# Mutating a nanobody against a pyridoxamine 5'-phosphate oxidase domain protein

A glutamine on the target's first helix stands out at this site, because the starting nanobody's CDR3 loop gathers around it with hydrogen bonds and aromatic rings. The target is a pyridoxamine 5'-phosphate oxidase N-terminal domain-containing protein from Eubacteriales. All structures and binding effects here are computed, and none has been tested experimentally.

Target sequence: MKNLENVKKLFQDRESVKIFSTVSKEGEIHSIVAGSIMVIDDDTMAVAEVFMNTTCANLENNNKAALLAVKGMESYLVNATMQKRHTDGQLYDNVAKQFAAMNMQIKSVITFTIDKIYDESAGPNGGKQLF

Starting nanobody: QVQLQESGGGLEQAGDSLRLSCAASGLTVSAYTMGWFRQAPGKEREFVAYIRGIDDSTYYTNSVKGRFTISRDNAKNTVYLQMNSLKPEDTAVYYCARSQGWVFLDDPEYVDYWGQGTQVTVSS

Co-folded model of the target and the binder:
């Protein structure tokens, strides 16, 4: 993601709003605010599963997701495919420890393969596919 | 009050070792990516090393790989930089930094808190 450093910065920005969208079996779009969305490498996104019953039910039926970050006029959309729902291992253990330090329990860490990235910022580049 | 306080800097000879410490107060190091930057006179502050919050993996700028080791002690809320085989080009003010997040800290724009800096001087 060298050429997309601004995307990594916006998703890691603590003040950006991060939105996680999935699709039900019936085709209904479901969106939640999920502050734990992060880019973890050039190909992979991760989300900590805290309060996501509908979202996770949707992912069991349709493994496609949209991950959106917004701050002011700047916005990026990642279309992604669920890779794995981690309930153990180093990634899960470390994220679970971080959430436990905040008095929160997580059910899993969900990783996603990045399929496409769009610039959704307000202005002339809005809707442009970056990846 | 939120503070990152570096210590352990000093004057060393080339080939020597030095360990920097960064003690945090008012903020936690365990949840966030923590790292070190350095600034030589007349140059911009540059990335040295970071340790990721999400998995404790470590990353280094090319010129220090194999010589420097970053580590974290969550119980002491402290981050370390072990600097071995020091070279004159390592001379700089070293700054501890906390990332805004849990993953990246290879660019100053990721930083939400900086330390005050500690001078490391390596003579030939």
């Amino acid at each position: 993601m060298k050429n997309l450093e601004n995307v990594k910065k916006l998703f890691q920005d603590r003040e950006s709003v991060k939105i996680f969208s999935t699709v039900s079996k019936e085709g209904e779009i479901h969106s939640i605010v999920a502050g734990s969305i992060m880019v973890i490498d050039d190909d992979t996104m991760a989300v900590a599963e805290v309060f996501m019953n509908t979202t996770c039910a949707n992912l069991e039926n349709n493994n496609k997701a949209a991950l959106l970050a917004v701050k002011g006029m700047e916005s990026y959309l990642v279309n992604a495919t669920m890779q794995k729902r981690h309930t153990d291992g180093q990634l899960y253990d470390n994220v679970a420890k971080q959430f436990a330090a905040m008095n929160m329990q997580i059910k899993s860490v969900i990783t996603f393969t990045i399929d496409k990235i769009y610039d959704e910022s307000a202005g002339p580049n809005g809707g442009k596919q970056l990846f | 009050q939120v503070q990152l306080q570096e210590s352990g800097g000093g004057l060393e000879q080339a080939g020597d070792s030095l360990r920097l410490s960064c003690a945090a107060s008012g903020l936690t190091v365990s949840a966030y990516t923590m790292g070190w930057f350095r600034q030589a006179p007349g140059k911009e502050r540059e990335f040295v090393a970071y340790i990721r919050g999400i998995d404790d993996s470590t990353y280094y700028t090319n010129s220090v790989k194999g010589r420097f080791t970053i580590s974290r002690d969550n119980a002491k809320n402290t981050v370390y930089l072990q600097m071995n085989s020091l070279k004159p080009e390592d001379t700089a003010v070293y700054y501890c930094a906390r990332s805004q997040g849990w993953v990246f800290l290879d660019d100053p724009e990721y930083v939400d808190y900086w330390g005050q800096g500690t001078q490391v001087t390596v003579s030939s």

Numbering runs sequentially along each chain, with no antibody scheme. Mutations are always in the binder, and each design is compared with its parent sequence, the best so far.

## Design 1: tyrosine in place of Gln100, aspartate in place of Tyr110

In CDR3, Gln100 grazes target Gln12 (that central glutamine), Asp13 and Arg14, while Tyr110 rests against target Lys9 and Gln12. With these mutations, the binder is predicted to bind far less avidly. No reliable pose emerges, so contacts cannot explain why.

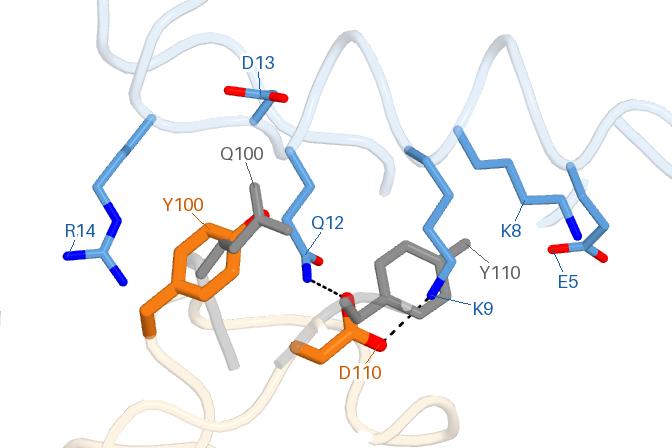
Tyrosine in place of Gln100 and aspartate in place of Tyr110 (old side chains gray, new orange), with target Lys9, Gln12 and Arg14 in blue. Dashes in these pictures mark polar contacts in a single prediction; some don't hold up in repeat predictions, and the text doesn't count them.

## Design 2: threonine in place of Ala31, aspartate in place of Tyr110

Ala31, in CDR1, touches target Gln98 and hydrogen-bonds to it through its own backbone; Tyr110 covers target Lys9 and Gln12. This variant is expected to bind less tightly than the parent sequence. Thr31 reaches target Lys97 but loses the backbone bond, and Asp110 hydrogen-bonds to Gln12 without replacing the ring's packing. Those losses may outweigh the gains.

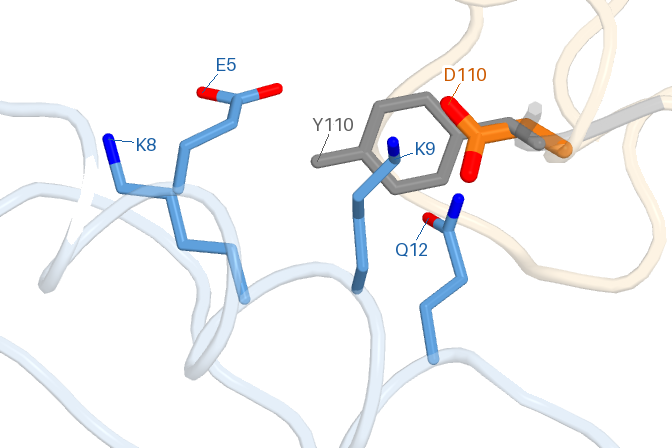
Aspartate in place of Tyr110, near target Lys9 and Gln12.

## Design 3: tyrosine in place of Phe104, threonine in place of Asp112

In CDR3, Phe104 lies against target Lys8, Gln12 and Val39, and Asp112 forms a salt bridge with target Arg14. The modelled variant associates far less readily. It has no dependable pose, though neutral threonine cannot keep the salt bridge, which may contribute.

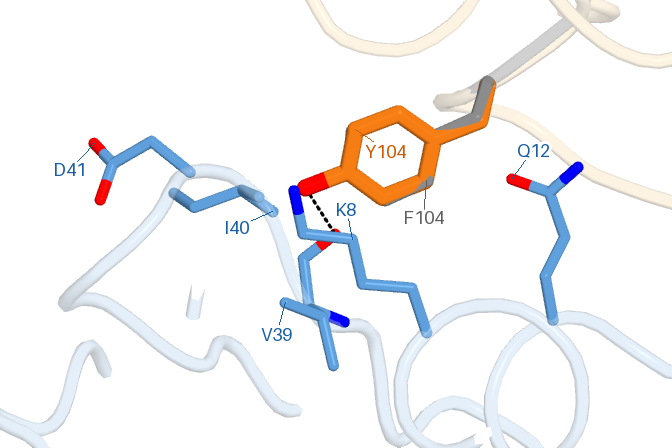
Tyrosine in place of Phe104, near target Lys8, Gln12 and Val39.

## Design 4: threonine in place of Ala31, glycine in place of Asp56

Ala31 contacts target Gln98, and Asp56, in CDR2, hydrogen-bonds to target Asn94. Here's what the pair does: it sharply lowers predicted affinity. The binder's placement becomes uncertain, perhaps because glycine removes a hydrogen-bonding side chain and makes the loop floppier.

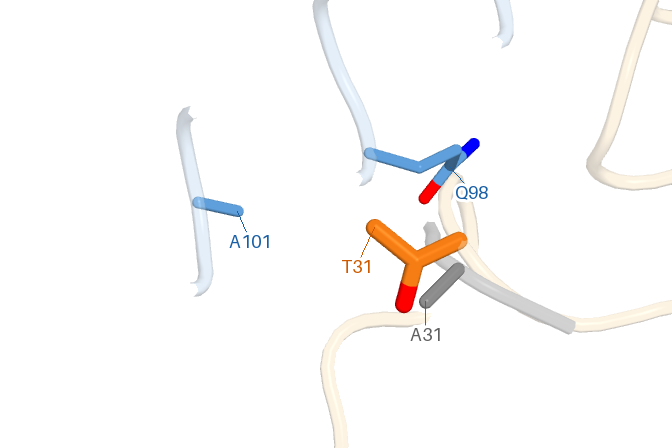
Threonine in place of Ala31, laid onto the parent's pose beside target Gln98 and Ala101.

## Design 5: tyrosine in place of Gln100 and Phe104, aspartate in place of Tyr110

All three original residues border target Gln12, though Gln100 only brushes it. The combination is computed to be strongly unfavorable for binding. There is no trustworthy pose, but altering both rings around Gln12 together may be too disruptive.

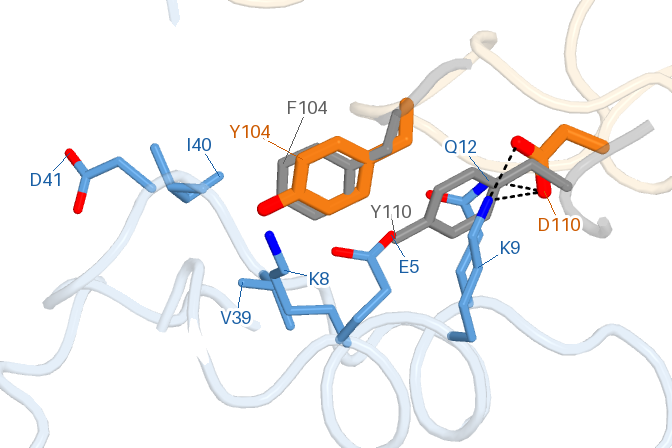
Tyrosine in place of Phe104 and aspartate in place of Tyr110, near target Lys8, Lys9 and Gln12.

## Design 6: asparagine in place of Phe104 and Tyr113, tyrosine in place of Glu109

Phe104 spans the target's first helix and nearby strand. Further along CDR3, Glu109 pairs with target Lys9, and Tyr113 skims target Arg14. The altered binder's predicted grip is greatly loosened. No convincing complex forms, plausibly because both ring packing and a salt bridge are removed.

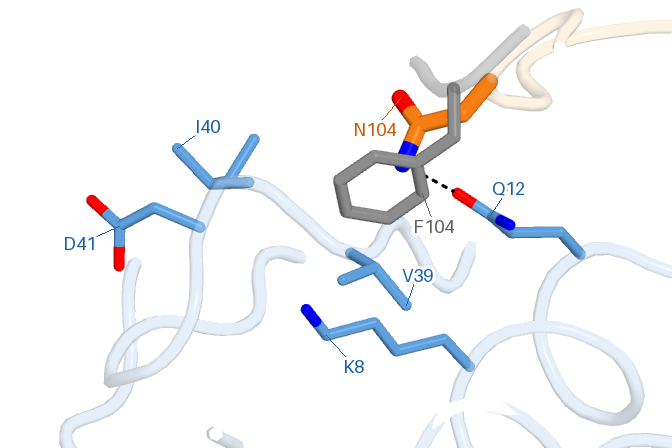
Asparagine in place of Phe104, near target Lys8, Gln12 and Val39.

## Design 7: valine in place of Ala31, glutamate in place of Tyr113

Ala31 sits against target Gln98, while Tyr113 scarcely reaches target Arg14. With these mutations, the model suggests, the binder may well bind less avidly. Val31 touches target Lys97 and Gln98 without the backbone bond, and Glu113 finds no lasting partner. Binder Val103 also loses its backbone bond to target Gln12, so poorer hydrogen bonding may be responsible.

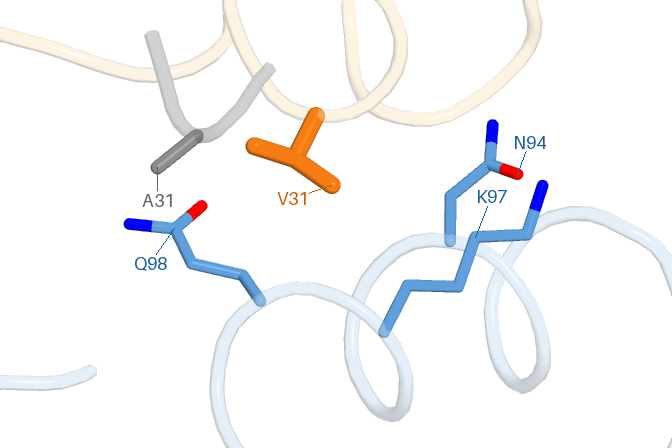
Valine in place of Ala31, near target Lys97 and Gln98.

## Design 8: aspartate in place of Ser30, tryptophan in place of Phe104

Ser30, in CDR1, only brushes target Gln98; Phe104 contacts target Lys8, Gln12 and Val39. This variant is predicted to bind more tightly and becomes the parent sequence.

Asp30 forms a salt bridge with target Lys97. Trp104 keeps the old contacts, extends to target Ile40 and Asp41, and hydrogen-bonds to the Val39 backbone, which phenylalanine's ring cannot do. Either mutation could account for the gain.

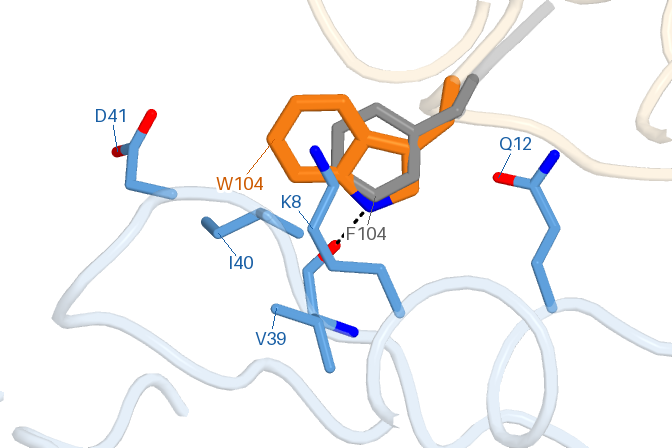
Tryptophan in place of Phe104, near target Val39, Ile40 and Asp41.

## Design 9: tyrosine in place of Gln100 and Trp104, isoleucine in place of Gly101

Gln100 and Gly101 hardly meet the target, whereas Trp104 engages both helix and strand. The modelled variant associates more readily, and all three mutations carry forward.

The pose shifts. Tyr100 leans on target Arg14, Ile101 meets target Asn94 and Gln98, and Tyr104 hydrogen-bonds to the backbone of target Ile40. Filling underused space may outweigh some lost CDR2 contacts. Both tyrosines appeared in weaker designs earlier, so context probably matters.

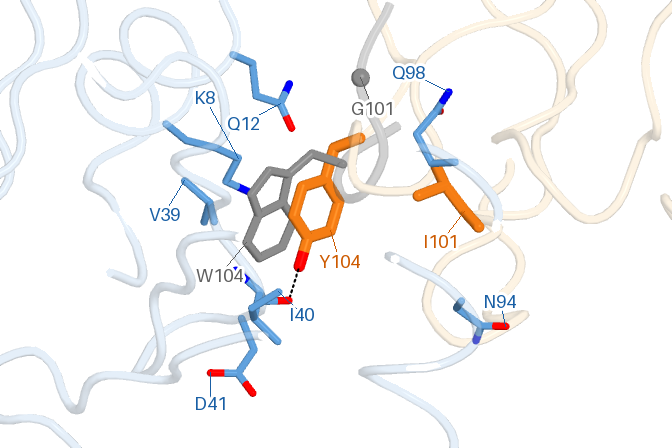
Tyrosine in place of Trp104 and isoleucine in place of Gly101, near target Ile40, Asn94 and Gln98.

## Design 10: threonine in place of Ile54, valine in place of Ile101

Ile54, in CDR2, nestles against target Leu91 and Val95, and Ile101 against target Asn94 and Gln98. Here's the effect of trimming both: predicted affinity falls steeply. No reliable pose remains, but polar threonine seems poorly suited to that hydrophobic patch.

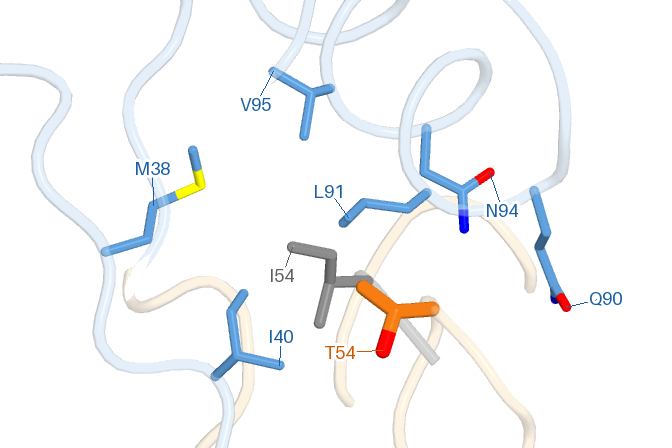
Threonine in place of Ile54, near target Leu91, Asn94 and Val95.

## Design 11: glycine in place of Asp30, asparagine in place of Asp112

These aspartates form salt bridges with target Lys97 and Arg14, respectively. Replacing them is computed to be highly unfavorable for binding. The pose shifts, Gly30 makes no stable contact, and Asn112 only hydrogen-bonds to Arg14. Losing the charge pairs is the likely cause.

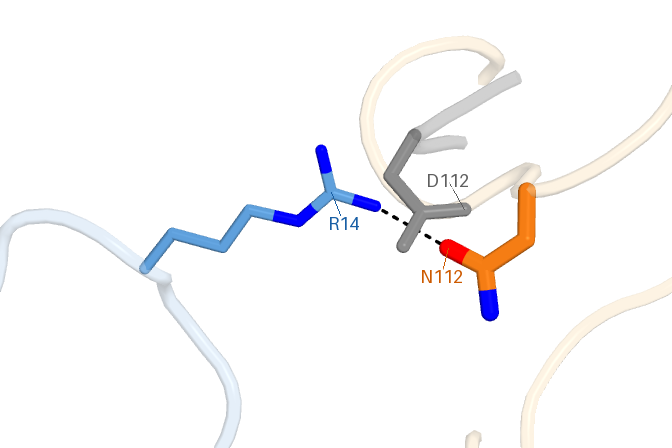
Asparagine in place of Asp112, beside target Arg14.

## Design 12: lysine in place of Tyr104, glutamate in place of Asp112

Tyr104 contacts target Lys8, Gln12 and Ile40, while Asp112 pairs with target Arg14. So altered, the binder has a much looser predicted grip. With no credible pose, one can only suspect that lysine repels Lys8 or that glutamate is too long.

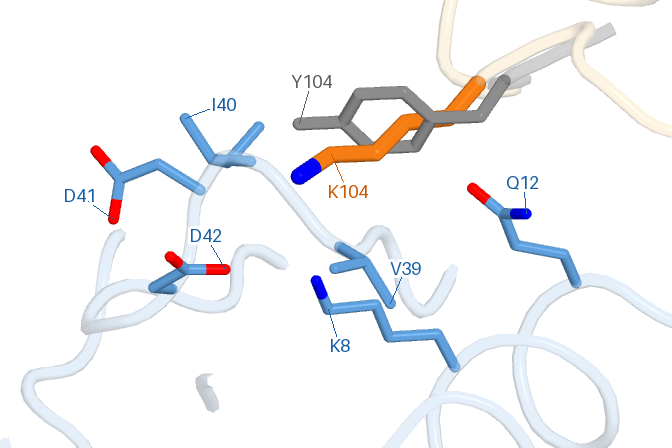
Lysine in place of Tyr104, near target Lys8, Gln12 and Ile40.

## Design 13: threonine in place of Ala31, aspartate in place of Tyr110

Ala31 now touches target Lys97, and Tyr110 touches target Gln12. With these mutations, the binder is expected to bind more avidly, and both are kept.

Thr31 adds packing against target Gln98. Asp110 forms a salt bridge with target Lys9 and hydrogen-bonds to target Gln12 and, through its own backbone, Arg14. Binder Asp107 also pairs with Lys9. The same mutations hurt in design 2, perhaps because there they cost a backbone bond and Lys9 packing that this parent already lacks.

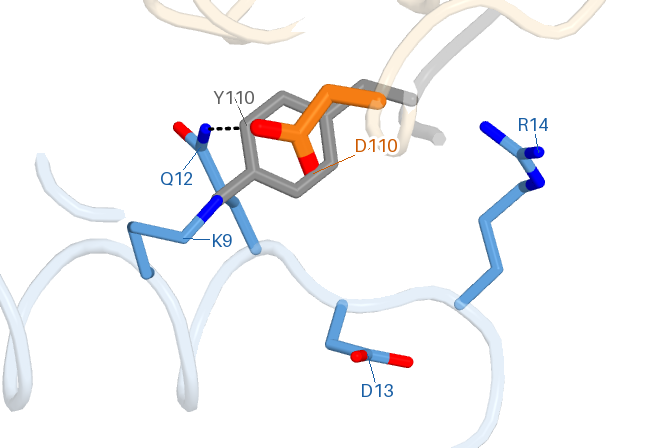
Aspartate in place of Tyr110, near target Lys9, Gln12 and Arg14.

## Design 14: asparagine in place of Tyr100, phenylalanine in place of Tyr104

Tyr100 lies against target Arg14, Gln98 and Met102, and Tyr104 hydrogen-bonds to the backbone of target Ile40. This variant is predicted to bind far less tightly. Asn100 merely grazes Arg14, while Phe104 touches target Lys8 and Val39 but lacks the hydroxyl for the Ile40 bond. Either loss could matter.

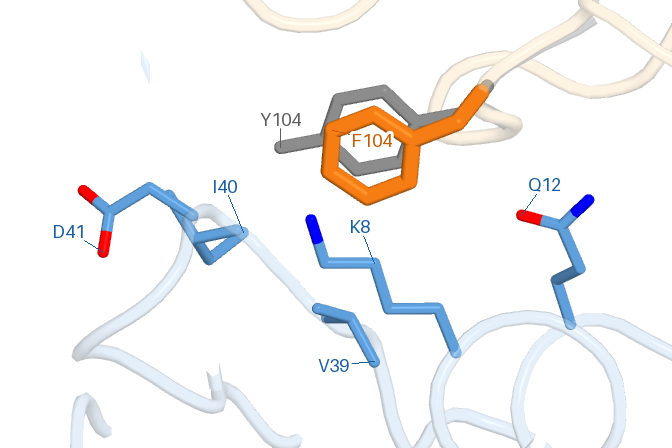
Phenylalanine in place of Tyr104, near target Lys8, Val39 and Ile40.

## Design 15: serine in place of Thr31, glutamate in place of Tyr100, histidine in place of Trp102

All three original residues press against target Gln98, and Trp102, in CDR3, also covers target Met38 and Phe99. The modelled variant associates far less readily. Its pose is unresolved, but exchanging large rings for smaller polar groups probably strips away packing.

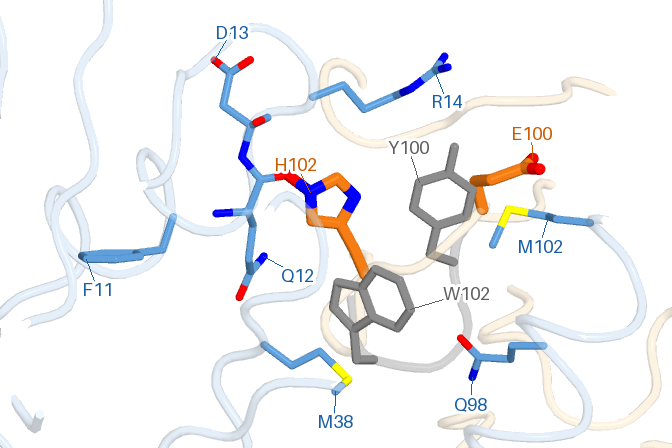
Glutamate in place of Tyr100 and histidine in place of Trp102, near target Arg14, Met38 and Gln98.

## What this target wants from a binder

Design 13 is the best overall, with predicted binding far stronger than the starting nanobody's.

Final sequence: QVQLQESGGGLEQAGDSLRLSCAASGLTVDTYTMGWFRQAPGKEREFVAYIRGIDDSTYYTNSVKGRFTISRDNAKNTVYLQMNSLKPEDTAVYYCARSYIWVYLDDPEDVDYWGQGTQVTVSS

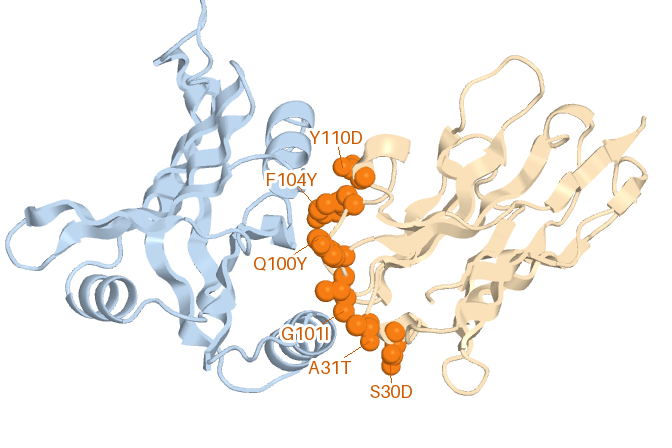
The final complex, with the target pale blue, the binder pale orange and side chains that differ from the start as orange spheres.

The predictions favor a core of bulky binder side chains: Trp102 against target Met38 and Phe99, Tyr100 against target Arg14 and Met102, and Ile54 and Ile101 along the helix bearing target Asn94. At binder position 104, they favor a ring that can hydrogen-bond to the target's strand backbone, provided the surrounding loop suits it.

Around that core, they favor acids facing the target's lysines, with Asp30 at Lys97, and Asp107 and Asp110 at Lys9, along with hydrogen bonds to target Gln12 and Gln98.

They disfavor smaller polar residues in the core, lysine at position 104 and removal of salt-bridging acids. Every design changes several residues, so these preferences are inferences, and mutations that hurt one parent sequence can help another.